Target: large ribosomal subunit protein uL24, possibly a single domain of it: MAKPKIKFVPDSLHVKTGDIVYVISGKDKKMTGKVLKVFPKKGKIIVEGINIVTKHLKPSQVNPQGGVVQKEAAIFSSKVMLFDEKTKSPTRVGYEVRDGKKVRISKKSGEII
Starting binder, a 67-residue minibinder: GSEEEEEKRERIRNILQYLRNQITLFIRLLEMYEAAGFRSEELAQRIINTARQIIKTIIELIRVLSQ

The two are predicted to dock like this:
């Protein structure tokens, strides 16, 4: 009897949409930005102002000339840390219960992220 | 004390680095907006939001420098 293989796909990432993050590696190292979108199945995120690529749009009835646009492309979530806006620095996070619910806390400032 | 002055200098350094990042983002958004033919309401709103954050950061810097 063959044992089924469960493909491990994380249900969530350590960052979520709206978080401010700090890039720890790659060409945008030391930059910060807001997470615009998360792709939990791929382990990737889109961060505002980070990994900007040029995309060539094909002509269509809506846009008959086509064109060139720039947009953020996804990066692996492992390339970022959470950013503490109070201290203006990257931070590790902990979890606490406040007002009866679990919240993420910056280890640098104690602020809810 | 001297520890307080070192903490103040670290705070200023962090504010300046963050301000550089905000300005870099602002310029990138302006370039994206130009590439979109100045017709993207989404990019215009992101530019406005970033400008507001730059102003807040400058005000914070002024406050720290004035202490």
């Amino acid at each position: 009897m063959a044992k089924p293989k469960i493909k491990f796909v994380p249900d969530s990432l350590h960052v979520k949409t709206g978080d401010i993050v700090y890039v720890i590696s790659g060409k945008d190292k030391k930059m910060t930005g807001k997470v615009l979108k998360v792709f939990p199945k791929k382990g990737k995120i889109i961060v505002e102002g980070i990994n900007i690529v040029t995309k060539h749009l094909k002509p269509s009835q809506v846009n008959p000339q086509g064109g060139v646009v720039q947009k953020e492309a996804a990066i692996f979530s492992s390339k970022v840390m959470l950013f503490d806006e109070k201290t203006k620095s990257p931070t590790r996070v902990g979890y606490e219960v406040r007002d009866g619910k679990k919240v993420r806390i910056s280890k640098k400032s104690g602020e809810i992220i | 004390g001297s520890e307080e002055e070192e903490e103040k200098r670290e705070r200023i350094r962090n504010i300046l680095q963050y301000l550089r990042n905000q300005i870099t983002l602002f310029i990138r958004l302006l370039e994206m907006y130009e590439a979109a033919g100045f017709r993207s309401e989404e990019l215009a709103q992101r530019i406005i939001n970033t400008a507001r954050q730059i102003i807040k950061t400058i005000i914070e810097l002024i406050r720290v420098l004035s202490q």

No laboratory binding data enter this account; every structure and every effect described here is a computed prediction.

## Mutant 1: N21W/R28Y

Both changes fall on the binder's helix 1. In the starting design, N21 hydrogen-bonds to the backbone of target K30 and rests against target M31. R28 forms a salt bridge with target D28, hydrogen-bonds to the backbone of target G49 and lies against target I52. Together the changes are predicted to impair binding severely, so the starting design remains the working design. The model gives no reliable placement for the mutant, and so no new contacts to read. One likely factor is that tyrosine lacks the positive charge that arginine offers D28.

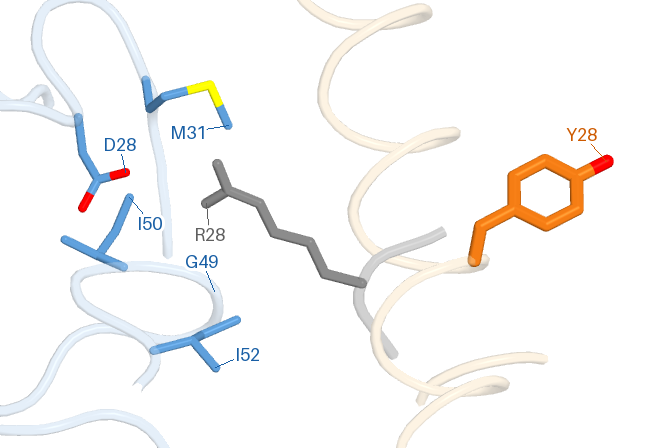
Close-up of R28Y laid onto the earlier design's pose, with the old side chain gray, the new one orange and target residues D28, M31, G49, I50 and I52 blue. Each close-up shows one of several predicted models, with close polar atoms joined by dashes; the text counts only contacts that most of the models share.

## Mutant 2: R11L/R63Q

R11, on helix 1, only grazes target K86, while R63, on helix 2, has no steady contact with the target. The pair is predicted to improve binding, and both changes are carried forward. L11 now rests against target T87, and Q63 still touches nothing steadily. A plausible reason is that leucine removes a positive charge from beside the like-charged K86.

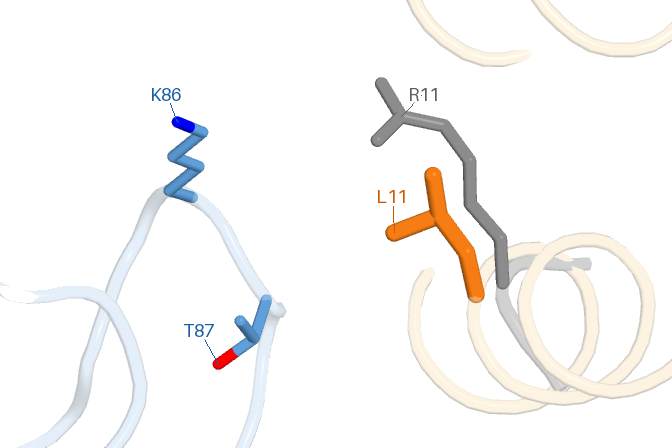
Close-up of R11L with target residues K86 and T87.

## Mutant 3: N21Q/M32E

N21 holds the backbone of target K30 and rests against target M31. M32, further along helix 1, covers target I52 and Q70. This mutant is predicted to bind far more weakly, and neither change is kept. Q21 keeps both of the old contacts and adds hydrogen bonds to target T32, but E32 hardly meets Q70 and leaves I52. Nearby, binder R28 exchanges its salt bridge with D28 for one with target E72 and loses its hydrogen bond to G49, while T24 leaves M31. Glutamate's charge probably suits the nonpolar I52 poorly.

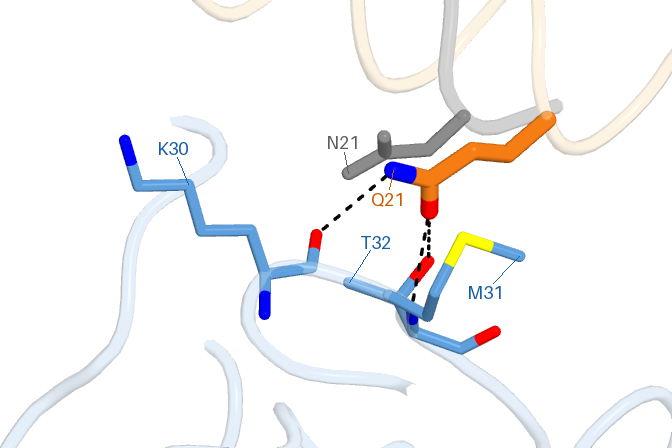
Close-up of N21Q with target residues K30, M31 and T32.

## Mutant 4: Y18F/T24I

Y18 lies against target F83 and K88, and T24 against target M31; both are on helix 1. The two changes together are predicted to improve binding, and both enter the working design. F18 keeps its neighbors and also reaches target T32, while I24 stays on M31. Losing tyrosine's hydroxyl and gaining a larger nonpolar side chain at position 24 may both suit these surfaces, though the two effects cannot be separated.

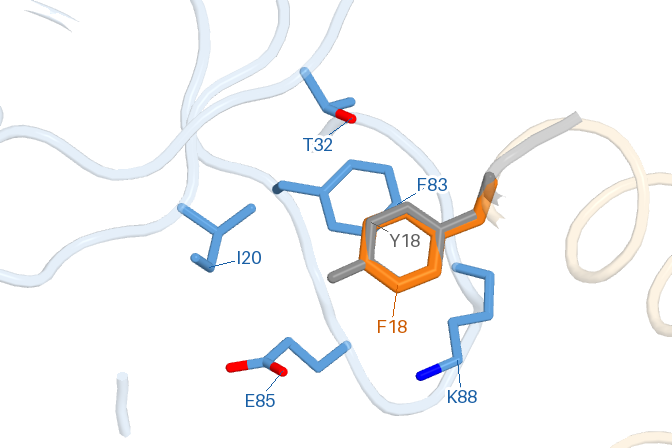
Close-up of Y18F with target residues I20, T32, F83, E85 and K88.

## Mutant 5: E4R/K56N

E4 is near the start of helix 1 and K56 is on helix 2. Neither has a steady contact with the target. Predicted binding is essentially unchanged, and the working design stays as it was. R4 and N56 also remain clear of the target, which probably explains why reversing one charge and removing another matters so little.

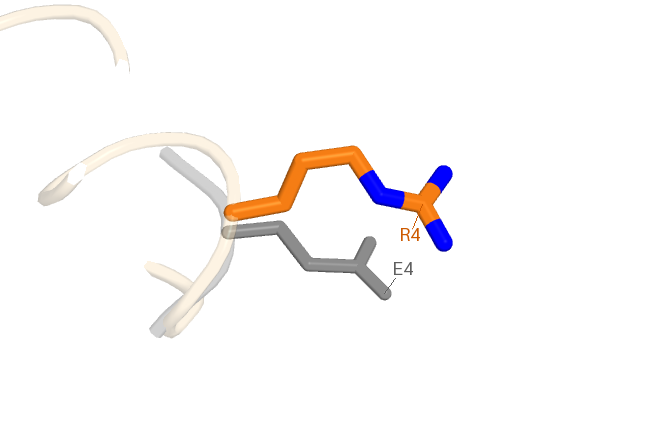
Close-up of E4R, with no target residue close enough to be drawn.

## Mutant 6: R28I/R46A

R28 pairs with target D28, holds the backbone of G49 and covers I52. On helix 2, R46 forms salt bridges with target E48 and E72 and also lies against E48. Replacing both is predicted to weaken binding greatly, so both arginines stay. I28 still covers I52 but has no polar contact, and A46 scarcely reaches E48. The likely cost is the loss of two positive charges facing acidic target residues.

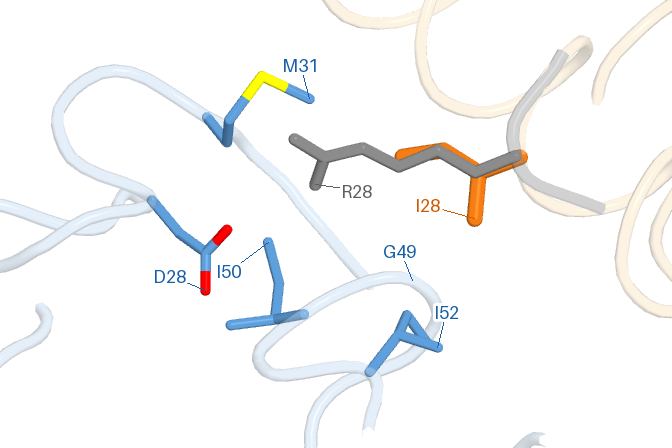
Close-up of R28I with target residues D28, M31, G49, I50 and I52.

## Mutant 7: L11T/N21E

L11 rests against target T87, and N21 bonds to the backbone of target K30 while touching M31. With both changed, binding is predicted to suffer badly, and the working design is unchanged. The binder settles in a different pose, where T11 has no steady contact and E21 meets target Y22 and K30, with a hydrogen bond to Y22. Because the whole pose moves, the contacts cannot show which change is responsible.

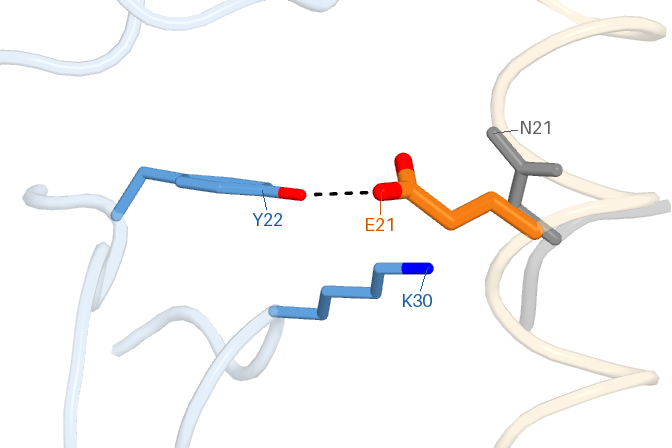
Close-up of N21E, with the old binder laid onto the new pose, and target residues Y22 and K30.

## Mutant 8: R46K/E60S

Both positions are on helix 2. R46 forms salt bridges with target E48 and E72, and E60 forms one with target K88. This mutant is predicted to impair binding strongly, and neither change is adopted. K46 makes only slight contact with target L36 and E48, while S60 has no steady contact. Lysine keeps the positive charge but not the salt bridges, and serine has no charge to offer K88; the loss of these ionic contacts is a probable cause.

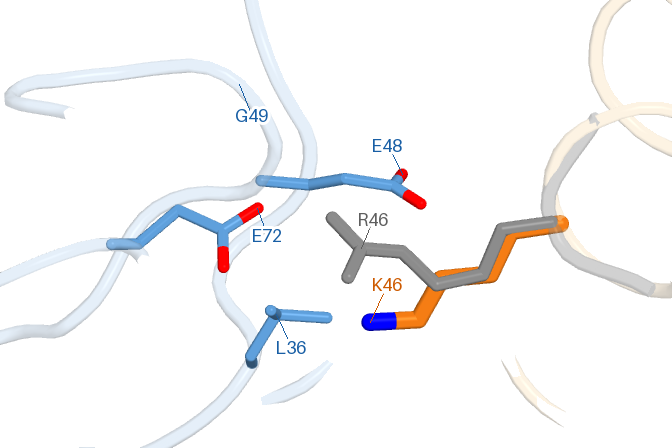
Close-up of R46K with target residues L36, E48, G49 and E72.

## Mutant 9: R28M/L29P/A35G/E60F

Three changes are on helix 1. R28 pairs with target D28, holds G49 and covers I52; L29 just brushes E48; A35 rests against Q70. The fourth replaces E60, the helix 2 partner of target K88. The set is predicted to be severely damaging, and the working design stands. No dependable pose emerges. Proline and glycine both tend to disturb helices, which may contribute, but the four effects cannot be told apart.

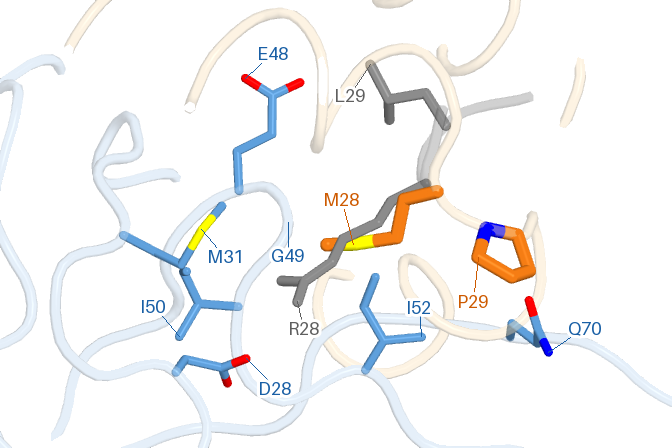
Close-up of R28M and L29P laid onto the earlier design's pose, with target residues D28, M31, E48, G49, I50, I52 and Q70.

## Mutant 10: N14F/F18M

N14, on helix 1, hydrogen-bonds to the backbone of target T87 and lies against K88. F18, one turn further on, touches target T32, F83 and K88. Changing both is predicted to reduce binding drastically, so N14 and F18 are retained. The modelled complex is too uncertain to give new contacts. Phenylalanine at 14 cannot replace asparagine's side-chain hydrogen bond, and methionine at 18 lacks an aromatic ring; either loss could matter.

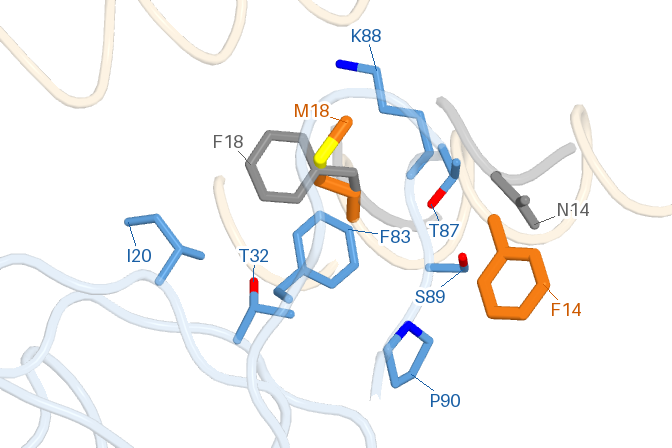
Close-up of N14F and F18M with target residues I20, T32, F83, T87, K88, S89 and P90.

## Mutant 11: N14L/F18D/M32L/R46N

Here N14 gives up its bond to the backbone of target T87, F18 its contacts with T32, F83 and K88, M32 its cover over I52 and Q70, and R46 its salt bridges with E48 and E72. The combination is predicted to impair binding severely, and none of it is kept. The mutant has no trustworthy pose. Aspartate in place of phenylalanine probably fits badly beside the aromatic F83, though any of the four changes may contribute.

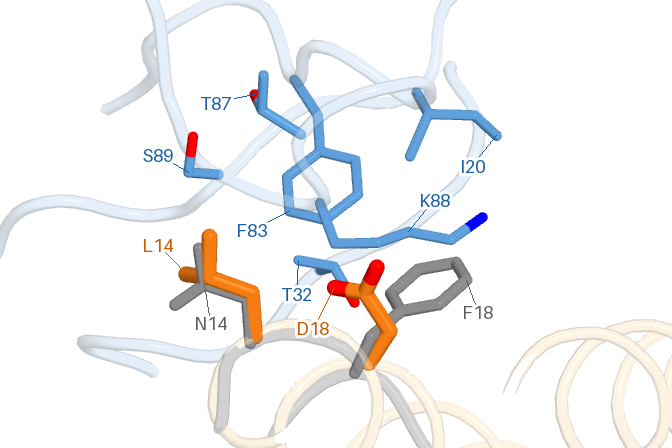
Close-up of N14L and F18D laid onto the earlier design's pose, with target residues I20, T32, F83, T87, K88 and S89.

## Mutant 12: R28L/R46W

These changes remove the arginine that meets target D28, G49 and I52, and the one that meets E48 and E72. A very large loss of binding is predicted, and the working design keeps both arginines. The model finds no settled arrangement. Leucine and tryptophan are uncharged, so neither can form a salt bridge with the acidic residues, a likely part of the problem.

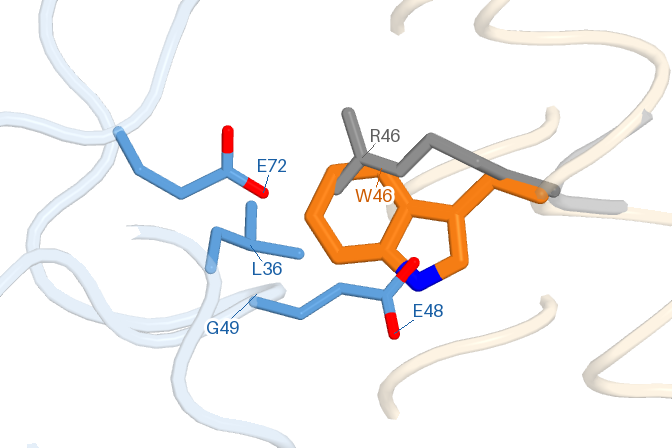
Close-up of R46W laid onto the earlier design's pose, with target residues L36, E48, G49 and E72.

## Mutant 13: R28F/M32E/R46Y/E60S

All four replaced residues touch the target: R28 at D28, G49 and I52; M32 at I52 and Q70; R46 at E48 and E72; and E60 at K88. The mutant is predicted to bind far worse, and nothing is carried forward. Its pose cannot be relied on. Three charged side chains that form salt bridges are gone at once, which is probably costly, but their shares cannot be divided.

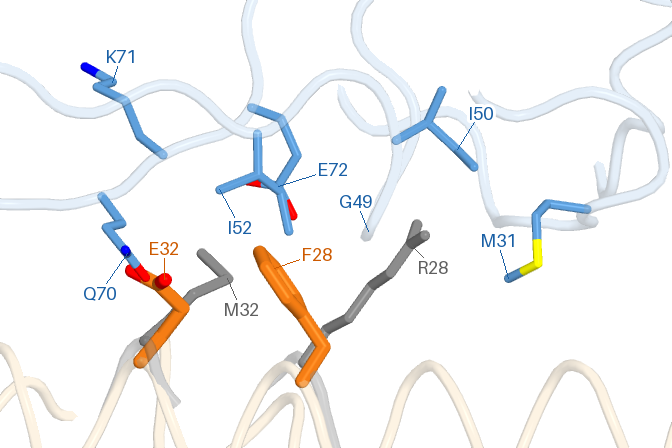
Close-up of R28F and M32E laid onto the earlier design's pose, with target residues M31, G49, I50, I52, Q70, K71 and E72.

## Mutant 14: N21Q/M32L

N21 bonds to the backbone of target K30 and touches M31, while M32 covers I52 and Q70. Binding is predicted to be strongly impaired, and both original residues stay. L32 keeps both of methionine's contacts. Q21 stays on M31 but loses the bond to K30, binder Q22 gains one to target T32, and R28 no longer covers I52. The lost bond is not a full explanation, because Q21 kept it in mutant 3, which also fared badly.

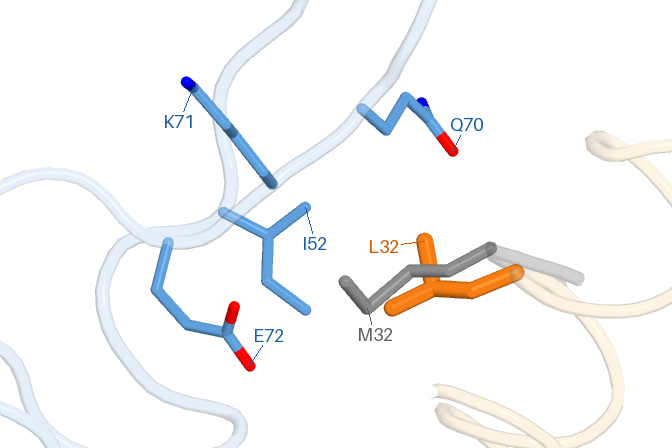
Close-up of M32L with target residues I52, Q70, K71 and E72.

## Mutant 15: L25W/R28H

L25, on helix 1, rests against target E48, and R28 meets D28, G49 and I52. The pair is predicted to impair binding greatly, and it is set aside. W25 spreads over E48, G49 and I52, yet H28 only skims I52 and Q70, and binder I24 loses M31. The wider contact from tryptophan apparently does not make up for the missing arginine contacts.

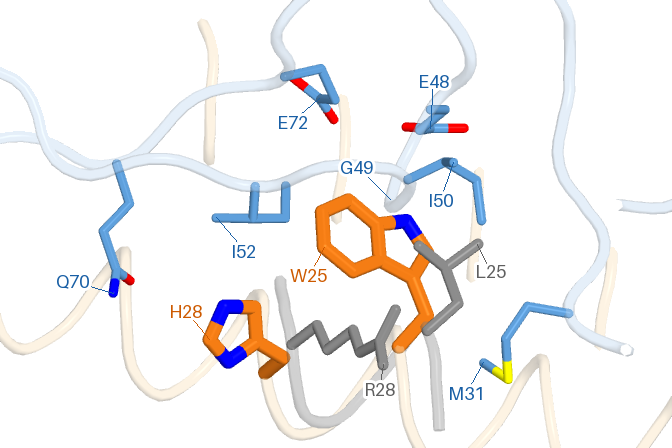
Close-up of L25W and R28H with target residues M31, E48, G49, I50, I52, Q70 and E72.

## Mutant 16: L25F/R28K

The same two positions change, from L25 against target E48 and R28 against D28, G49 and I52. Binding is predicted to be plainly weaker, though not drastically so, and the working design holds. F25 touches E48 and G49. K28 still covers I52 and hydrogen-bonds to target Q70, but the salt bridge with D28 and the bond to G49 are gone. Elsewhere, I24 leaves M31 and R46 no longer lies against E48. Positive charge alone seems not to replace what arginine does at 28.

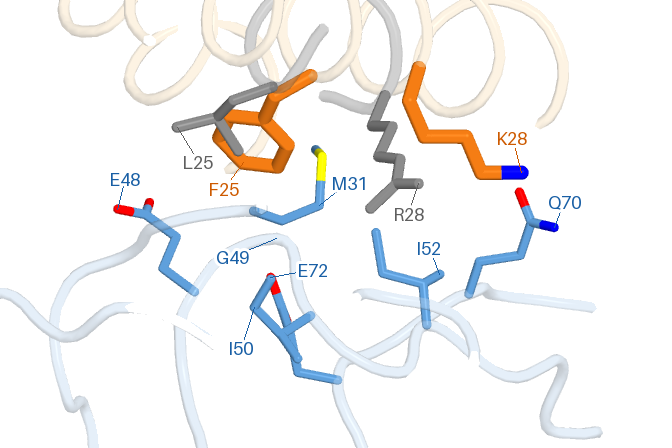
Close-up of L25F and R28K with target residues M31, E48, G49, I50, I52, Q70 and E72.

## Mutant 17: F18I/E60K

F18 touches target T32, F83 and K88, and E60 forms a salt bridge with K88 from helix 2. Exchanging both is predicted to harm binding severely, so both stay. The model offers no firm pose. Lysine at 60 would put a positive charge where the target already has one, and repulsion is a likely factor.

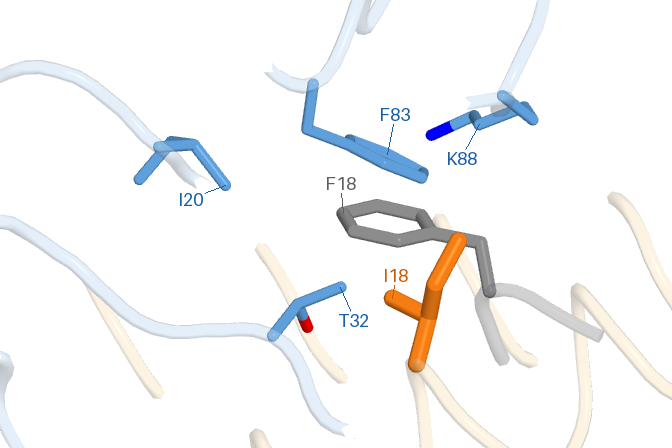
Close-up of F18I with target residues I20, T32, F83 and K88.

## Mutant 18: E3P/E34R/A35L/F38G

E3, near the start of helix 1, E34, near its end, and F38, in the loop that follows, have no steady contact with the target. A35 rests against target Q70. The four changes together are predicted to improve binding, and all are adopted. P3, R34 and G38 still have no steady contact, while L35 remains on Q70. Leucine's larger nonpolar side chain may cover Q70 better, but the other three changes could also contribute.

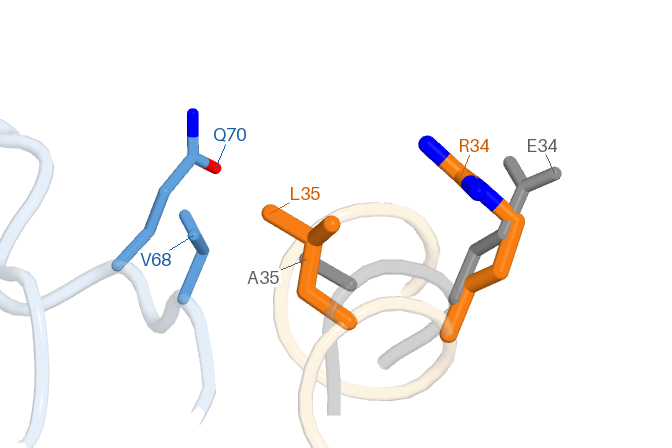
Close-up of E34R and A35L with target residues V68 and Q70.

## The final design

Mutant 18 is the best design overall, and its predicted binding is far stronger than that of the starting design. It carries R11L, R63Q, Y18F, T24I, E3P, E34R, A35L and F38G: GSPEEEEKRELIRNILQFLRNQIILFIRLLEMYRLAGGRSEELAQRIINTARQIIKTIIELIQVLSQ

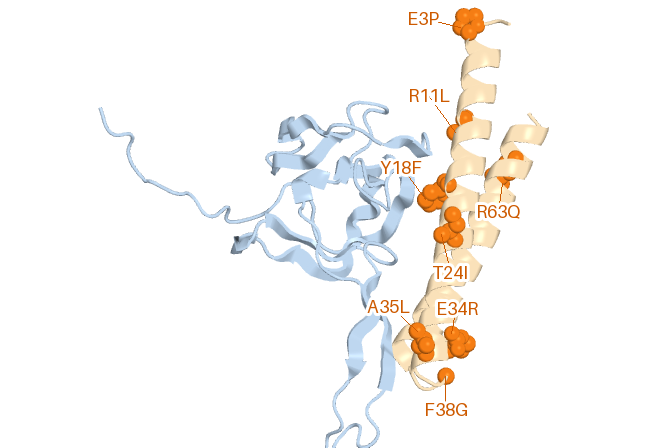
The whole final complex, with the target pale blue, the binder pale orange, and the side chains that differ from the start shown as orange spheres.

## What this target wants from a binder

The predictions favor a helix 1 that mixes nonpolar contacts with a few specific polar ones, backed by charged residues on helix 2. No change was tested alone, so each lesson below is provisional.

Arginine is favored at 28, facing target D28, G49 and I52, and at 46, facing E48 and E72. Every mutant that replaced either one was predicted to bind worse, including those with lysine. Glutamate is favored at 60, opposite K88; avoid neutral or positive side chains there.

Asparagine is favored at 14 and 21, where it bonds to the backbone of T87 and K30. Larger side chains did poorly at both positions, even glutamine at 21, for reasons the contacts leave open.

Phenylalanine suits 18, beside T32, F83 and K88, whereas methionine, isoleucine and aspartate appeared only in failing combinations. Nonpolar side chains also look suitable at 11 near T87, at 24 on M31 and at 35 on Q70. Leucine at 25 is safer than a larger aromatic. At 32, methionine is the best supported choice: glutamate loses contact with I52, and leucine keeps the contacts but was never seen in a successful mutant.

Positions that do not touch the target, such as 4 and 56, appear tolerant of change. The main things to avoid are giving up a salt bridge for extra nonpolar surface, and placing like charges together.